Designing a nanobody against a tautomerase-like protein

The target is a 4-oxalocrotonate tautomerase-like domain-containing protein from Actinomycetes.

Target sequence: MPHLTVHALESDLVGREAALIEKLTDAVVAVYGEWARSIAVVQLIGLPRGRWGIGGLSAEAPSPSVTFGIKEGAFSRPDADEIIARLVAGVTDAIAAVLGERVRSGVTIEFVGTRPGRSGVGGVVVTS

Starting nanobody, numbered sequentially: EVQLVESGGGLVQAGGSLRLSCVASGILNRSNAIAWYRQPPGNERDWVATIFLDNTNFADSVKGRFTVSRDNAKNTLYLQMNSLEPEDTATYYCWDFDNDIWGQGTLVTVSS

Backbone model:
Amino acid sequence: MPHLTVHALESDLVGREAALIEKLTDAVVAVYGEWARSIAVVQLIGLPRGRWGIGGLSAEAPSPSVTFGIKEGAFSRPDADEIIARLVAGVTDAIAAVLGERVRSGVTIEFVGTRPGRSGVGGVVVTS
Amino acid sequence: EVQLVESGGGLVQAGGSLRLSCVASGILNRSNAIAWYRQPPGNERDWVATIFLDNTNFADSVKGRFTVSRDNAKNTLYLQMNSLEPEDTATYYCWDFDNDIWGQGTLVTVSS
């Protein structure tokens, strides 16, 4: 399951949440296909000013950061490098389209794969 | 290691119904995204439906006619196909996205 967590300034998110969720979901679907639309999860976490530090100082206009979670097996496929490149481009484009081109160059994306036995659903460990 | 086997295909008249089964050789995990695809004769595979946990989604062409259900005790997913049309003629496959495993397919022929 693709699970996107986006950290951004709250002031950048206000009034743009629905559009950002839609565009990020569209970016995931463009890579994986329409079958994935109902399973893509997007969570937006807004930080107030003063809670985003860079180099020991409060950042004035940080670009969003994205953590992209999925089962690790998705990154072991022969086309994984191409998929990752398309996700990086598509997610960055979606953020820039909604929050403005000024954030594009600073958008960061980290991919996190979960191994079998290292996640749970409904109180049950996922073994595969 | 998971293997998937589809069954239940056959010949049916337009307006009829069929229920396809997708049986997993291992435990069918609710957290695996499983999809039904179909390949019409001479065409590429088209997405039909997805099930993840208990959420389902369908291609526009089958909405309102097809449903998906799960029997966890039998490690089985079902595709219930109602109001079948000749355009539904295809080989139907189940696919486990997380493991990238396809079944061998089951043929559905809808005659007019």

Every structure and binding effect here is a computed prediction, not a measurement.

1. Binder Ser31, in CDR1, hydrogen-bonds to target Lys71 and touches Val121 and Val126. Following Ser31Asp, how does binding compare with the baseline, the best design so far? Prediction: it is comparable. Aspartate forms a salt bridge with Lys71 and keeps both valine contacts, perhaps just trading one polar interaction for another. Serine stays.

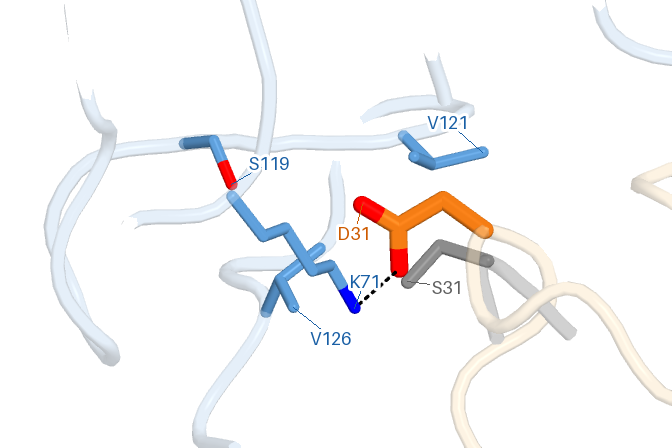
Ser31Asp near Lys71, Val121 and Val126, with the old side chain gray, the new one orange and target residues blue. The close-ups each come from a single predicted structure, whose polar contacts are dashed; the description keeps to bonds found in a majority of the models.

2. Phe52, in CDR2, rests against target Met1 and Ile39. After Phe52Ile, does the binder hold the target more or less avidly? Prediction: less avidly. Isoleucine reaches the same residues, but binder Ser31 and Asp98 each lose an interaction with target Lys71. A smaller, branched side chain probably fills this hydrophobic site less well.

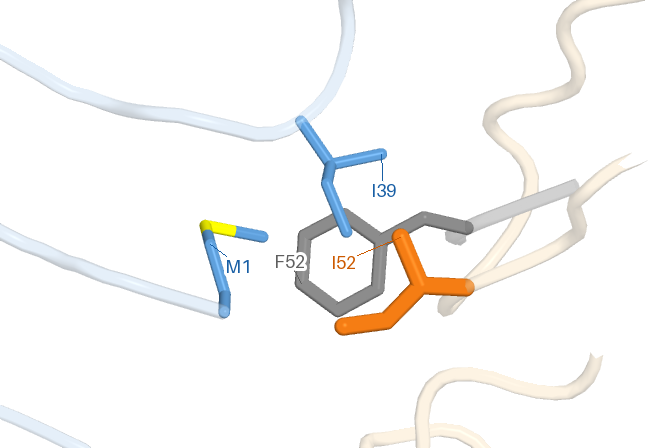
Phe52Ile beside target Met1 and Ile39.

3. Thr50, in CDR2, hydrogen-bonds to the backbone of target Trp35. Which binds more tightly, the Thr50Tyr variant or the baseline? Prediction: the baseline, by far. The variant has no reliable modelled pose, so its contacts are unknown. A bulky ring may not fit so close to the target's backbone.

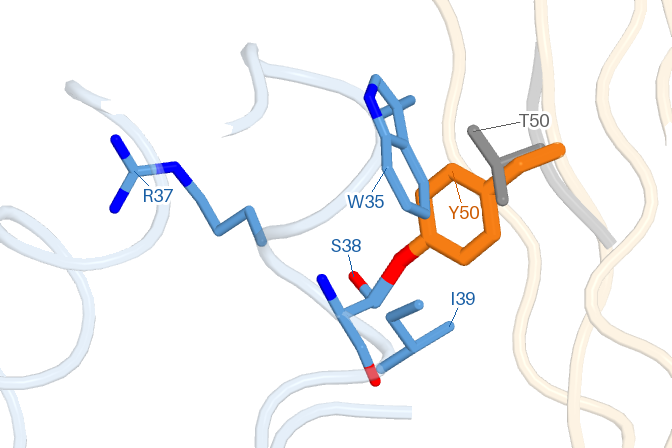
Thr50Tyr near target Trp35, Arg37, Ser38 and Ile39.

4. Phe52 still lies against target Met1 and Ile39. How does binding compare following Phe52Trp? Prediction: it is better than the baseline's. Tryptophan keeps both contacts and adds Val41, while binder Ala33 and Phe97 now touch Met1. The broader ring plausibly covers more hydrophobic surface. This becomes the baseline.

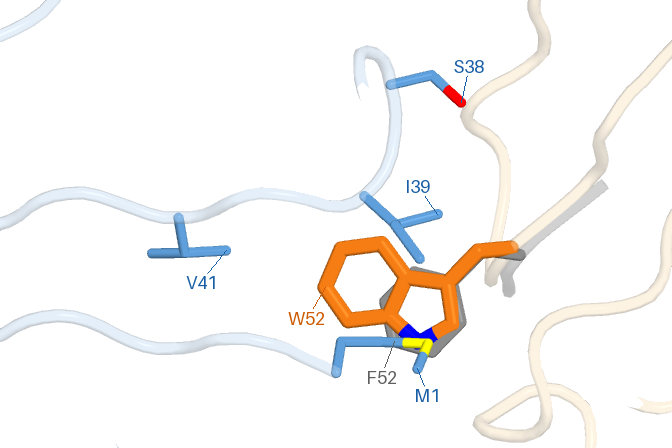
Phe52Trp with target Met1, Ile39 and Val41.

5. Trp52 spans target Met1, Ile39 and Val41. Is binding more or less avid after Trp52Tyr? Prediction: apparently neither. Tyrosine keeps Met1 and Ile39 but misses Val41, and binder Ala33 and Phe97 leave Met1. Those extra contacts thus seem dispensable, and cannot fully explain round 4. Tryptophan stays.

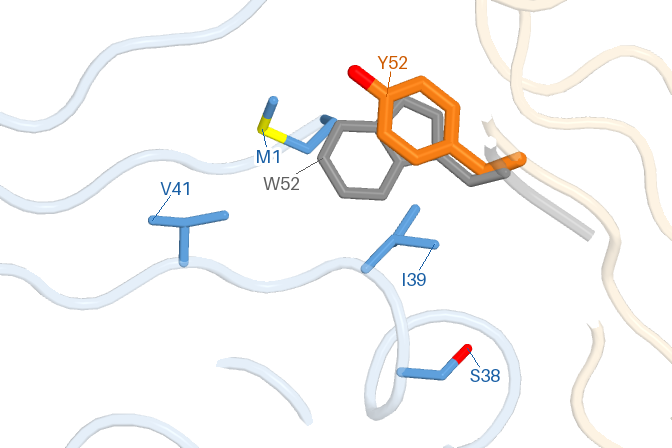
Trp52Tyr with target Met1, Ile39 and Val41.

6. Asn99, in CDR3, has no persistent contact with the target. Which binds more tightly, Asn99Phe or the baseline? Prediction: they look equivalent. The ring only grazes target Arg77 and Ser128, probably burying too little surface to matter. Asparagine stays.

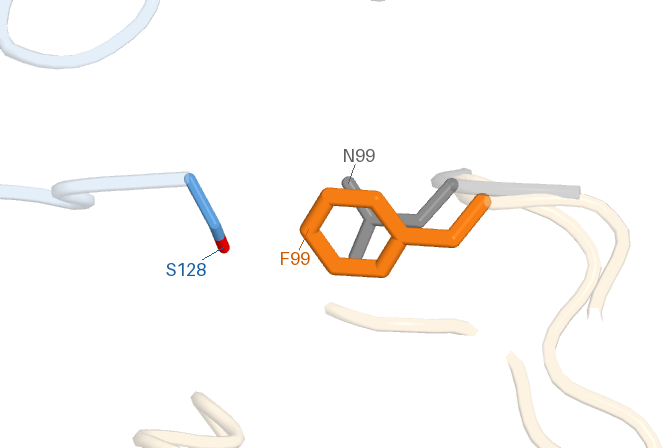
Asn99Phe near target Ser128.

7. Asp100, in CDR3, lies against target Arg77. Following Asp100Thr, how does the binder compare with the baseline? Prediction: it binds worse. Threonine hardly reaches Arg77, binder Ser31 and Asn32 lose hydrogen bonds to target Lys71, and binder Phe97 leaves Met1. Aspartate's negative charge may help hold the loop near the arginine.

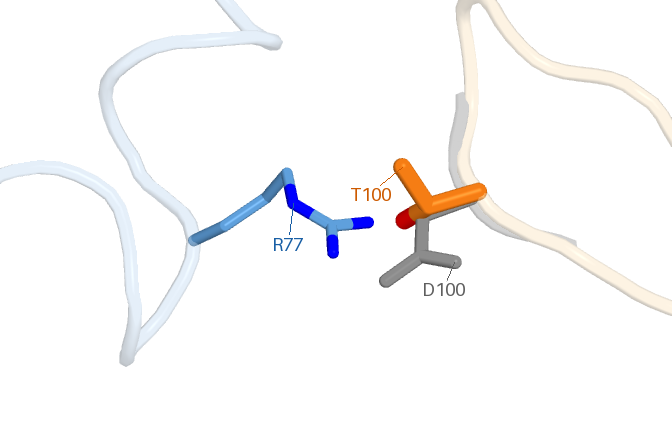
Asp100Thr beside target Arg77.

8. Phe97, in CDR3, touches target Met1, Tyr32, Trp35, Ile70 and Arg77, and its backbone hydrogen-bonds to Arg77. Does Phe97Tyr make binding more or less avid? Prediction: more avid. The pose shifts, setting tyrosine against Met1, Trp35, Ile39 and Lys71. It hydrogen-bonds to Met1's backbone, and its own backbone bonds to Lys71. Binder Asn57 gains a hydrogen bond to target Ser38, and the backbones of Asp98 and Asn99 bond to Ser128, although Ser31 and Asn32 lose bonds to Lys71. The added hydroxyl may favor this new seating, which becomes the baseline.

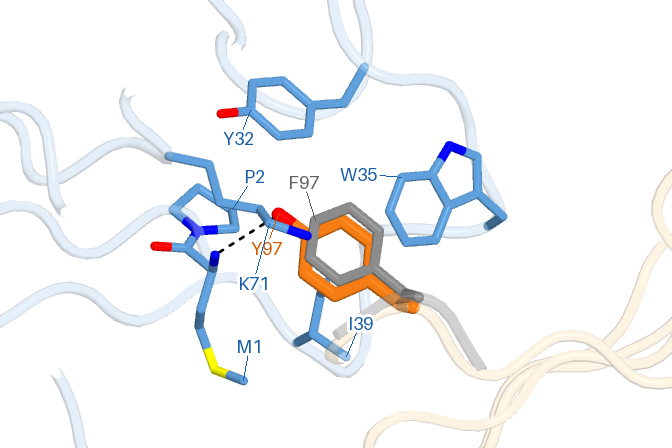
Phe97Tyr near target Met1, Trp35, Ile39 and Lys71, with the old binder laid onto the new pose.

9. Asp98, in CDR3, touches target Val126 and hydrogen-bonds to Ser128 through its backbone. Which holds the target more tightly, Asp98Glu or the baseline? Prediction: neither. Glutamate keeps those interactions, adding contact with Val121 and a backbone bond to Lys71. Side-chain length may matter little where the backbone does the bonding. Aspartate stays.

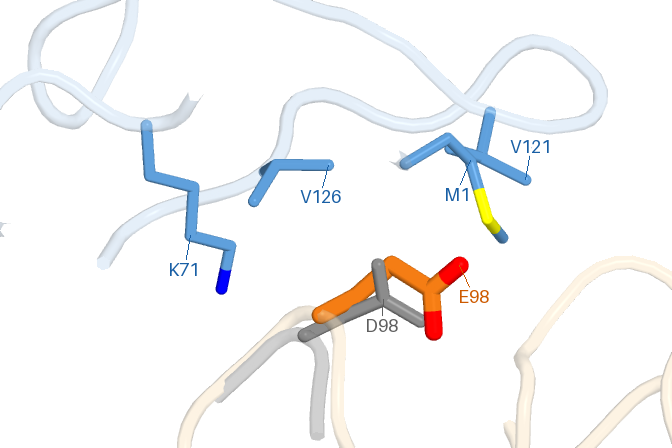
Asp98Glu with target Lys71, Val121 and Val126.

10. Asn57, in CDR2, hydrogen-bonds to target Ser38 and the backbone of Glu34. How does binding compare following Asn57Tyr? Prediction: it is far worse. Tyrosine leans on Ser38 and Ile39 but makes neither bond. The pose shifts, and although new contacts form elsewhere, binder Trp52 leaves target Val41 and Asn55 leaves Ser38. This site seems to need a compact polar group.

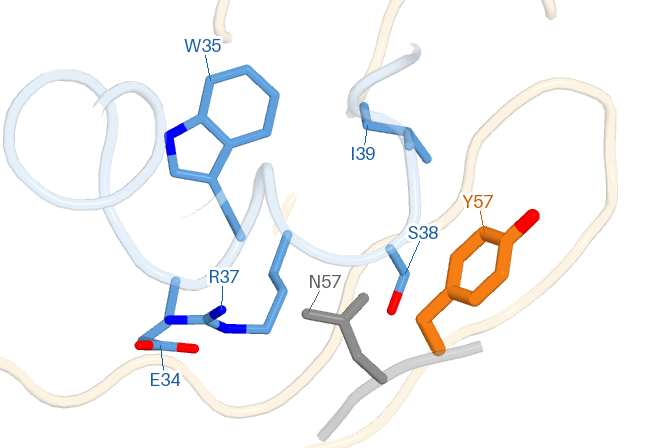
Asn57Tyr near target Glu34, Ser38 and Ile39.

11. Asn29, in CDR1, brushes target Gly122 and Val124, Asn57 bonds to Glu34 and Ser38, and Asp98 meets Val126 and Ser128. After Asn29Arg, Asn57Tyr and Asp98Ser together, is binding more or less avid? Prediction: much less avid. Arg29 touches target Val124, Tyr57 meets Ser38 without hydrogen bonding, and Ser98 only skims Met1, Lys71 and Ser128. Asn57Tyr alone could account for the drop, so the other substitutions cannot be judged.

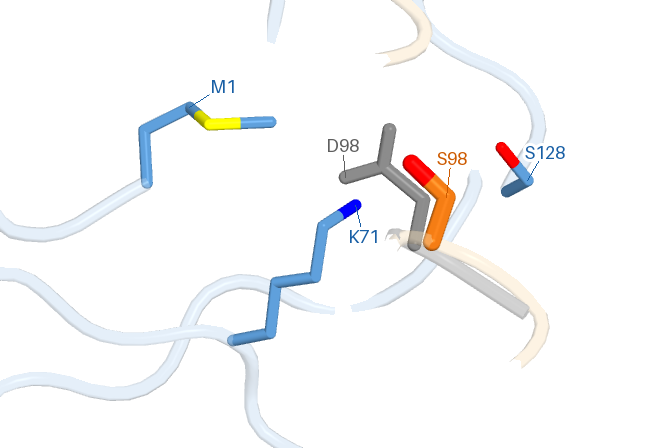
Asp98Ser near target Met1, Lys71 and Ser128, with the old binder laid onto the new pose.

12. In the baseline's CDR1, Leu28, Arg30 and Asn32 make no lasting target contact. Which binds more tightly, the baseline or a variant combining Leu28Gly, Arg30Tyr and Asn32Phe? Prediction: the variant. Phe32 settles against target Val121 and Val124, while Gly28 and Tyr30 stay out of steady contact. Binder Ile27 also reaches Val124, and Asp98's backbone bonds to Lys71. Covering the valines is a plausible benefit, but loop reshaping could contribute, and no substitution is tested alone. All three enter the baseline.

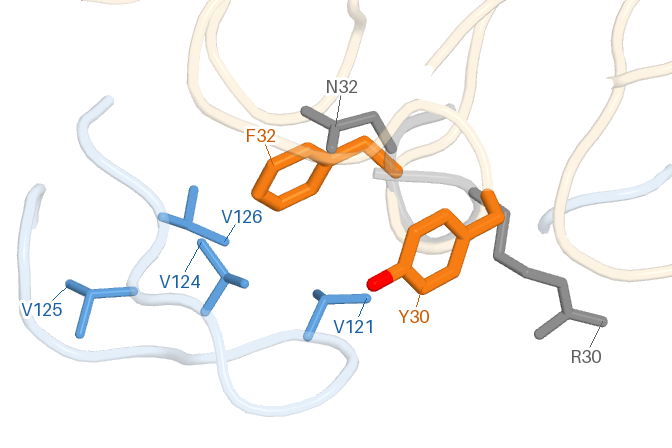
Asn32Phe and Arg30Tyr near target Val121, Val124, Val125 and Val126.

13. Asn57 still bonds to target Ser38 and the Glu34 backbone. Following Asn57Gln, how does the binder compare with the baseline? Prediction: it binds worse. Glutamine loses both bonds and rests against target Arg37. One extra methylene probably carries the amide past its partners, suggesting that reach matters as well as polarity.

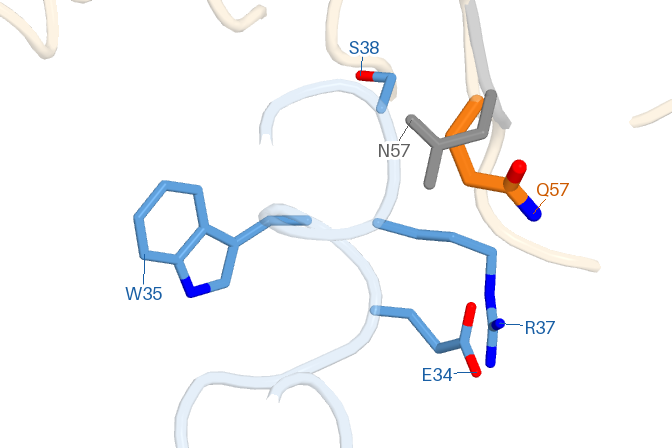
Asn57Gln near target Glu34, Arg37 and Ser38.

14. Trp52 covers target Met1, Ile39 and Val41. Does Trp52Met make binding more or less avid? Prediction: less avid. Methionine retains only Met1 and Ile39, and binder Ile27, Ser31 and Phe32 each lose a contact with target Val121 or Val124. Since tyrosine misses Val41 without penalty, the likelier problem is losing a rigid aromatic ring.

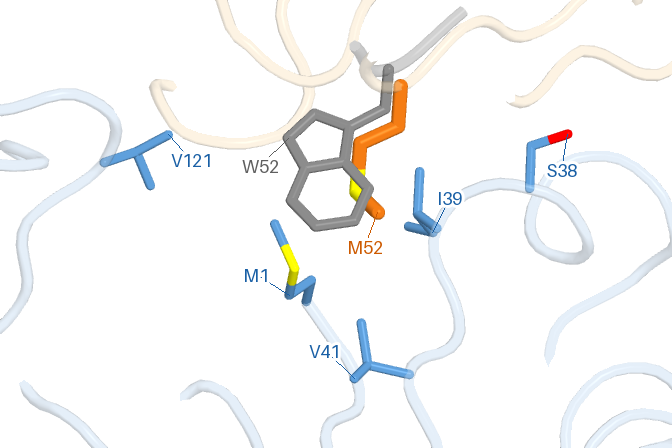
Trp52Met with target Met1, Ile39, Val41 and Val121.

15. Asp98 touches target Val126, and its backbone bonds to Lys71 and Ser128. Which binds more tightly, Asp98His or the baseline? Prediction: they look equivalent. Histidine contacts Met1, Val121 and Val126, keeping the Lys71 bond but not the Ser128 one. A negative charge appears unnecessary here in this pose. Aspartate stays.

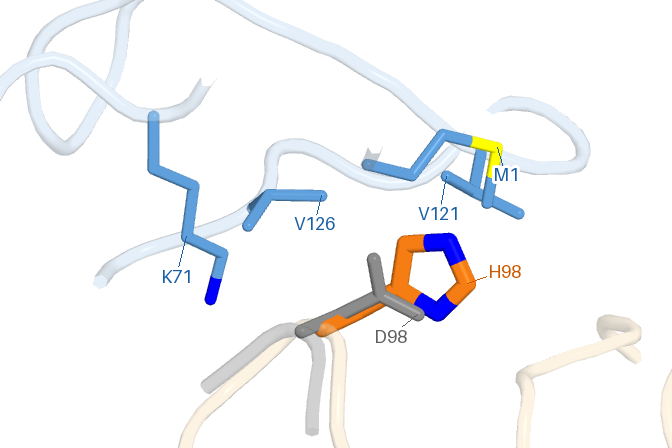
Asp98His with target Met1, Lys71, Val121 and Val126.

16. Ser31 touches target Val121, Phe32 covers Val121 and Val124, and Tyr97 meets Met1, Trp35, Ile39 and Lys71. How does binding compare following Ser31Tyr, Phe32Trp and Tyr97Trp together? Prediction: it is far worse. Tyr31 hydrogen-bonds to target Lys71 and Ser128, but Trp32 abandons the valines for Ser128. Trp97 touches target Met1, Pro2, Tyr32, Trp35, Ile39 and Ile70, while the backbone bonds from binder positions 97 and 98 to Lys71 vanish. Three enlarged side chains may crowd the interface, though none can be blamed individually.

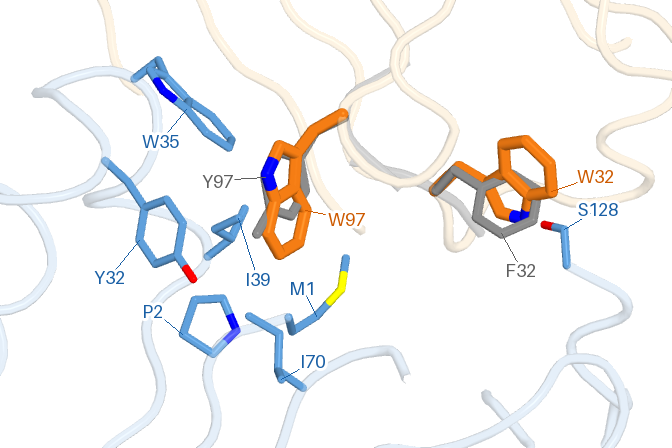
Tyr97Trp and Phe32Trp near target Met1, Trp35, Ile39 and Ser128, with the old binder laid onto the new pose.

The best design comes from round 12 and carries Leu28Gly, Arg30Tyr, Asn32Phe, Phe52Trp and Phe97Tyr. It is predicted to bind far better than the starting nanobody, with a confidently modelled interface.

Final sequence: EVQLVESGGGLVQAGGSLRLSCVASGIGNYSFAIAWYRQPPGNERDWVATIWLDNTNFADSVKGRFTVSRDNAKNTLYLQMNSLEPEDTATYYCWDYDNDIWGQGTLVTVSS

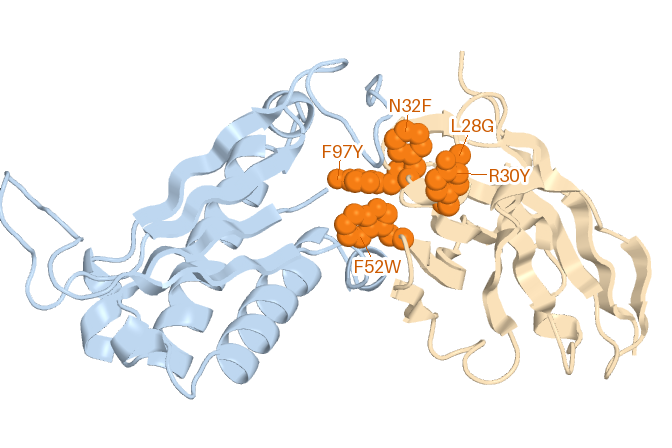
The final complex, with the target pale blue, the binder pale orange and side chains that differ from the start as orange spheres.

For this target, the predictions favor aromatic rings around its Met1 and Ile39: tryptophan or tyrosine at binder position 52, and tyrosine at 97. Binder Trp47 and Trp95, never varied, flank target Trp35. The predictions also favor the CDR1 combination that lays Phe32 over target Val121 and Val124.

Compact polar residues are preferred nearby, with binder Thr50 bonding to the backbone of target Trp35, and Asn57 to Ser38 and the Glu34 backbone. CDR3 meets target Lys71, Thr127 and Ser128 largely through backbone hydrogen bonds, and position 98 tolerates aspartate, glutamate or histidine. Aspartate beats threonine at 100, though only the earlier pose tests this.

The predictions argue against isoleucine or methionine at 52, tyrosine at 50, tyrosine or glutamine at 57, and enlarging 31, 32 and 97 together. Extra contacts alone do not reliably improve predicted binding, especially when they displace well-placed hydrogen bonds.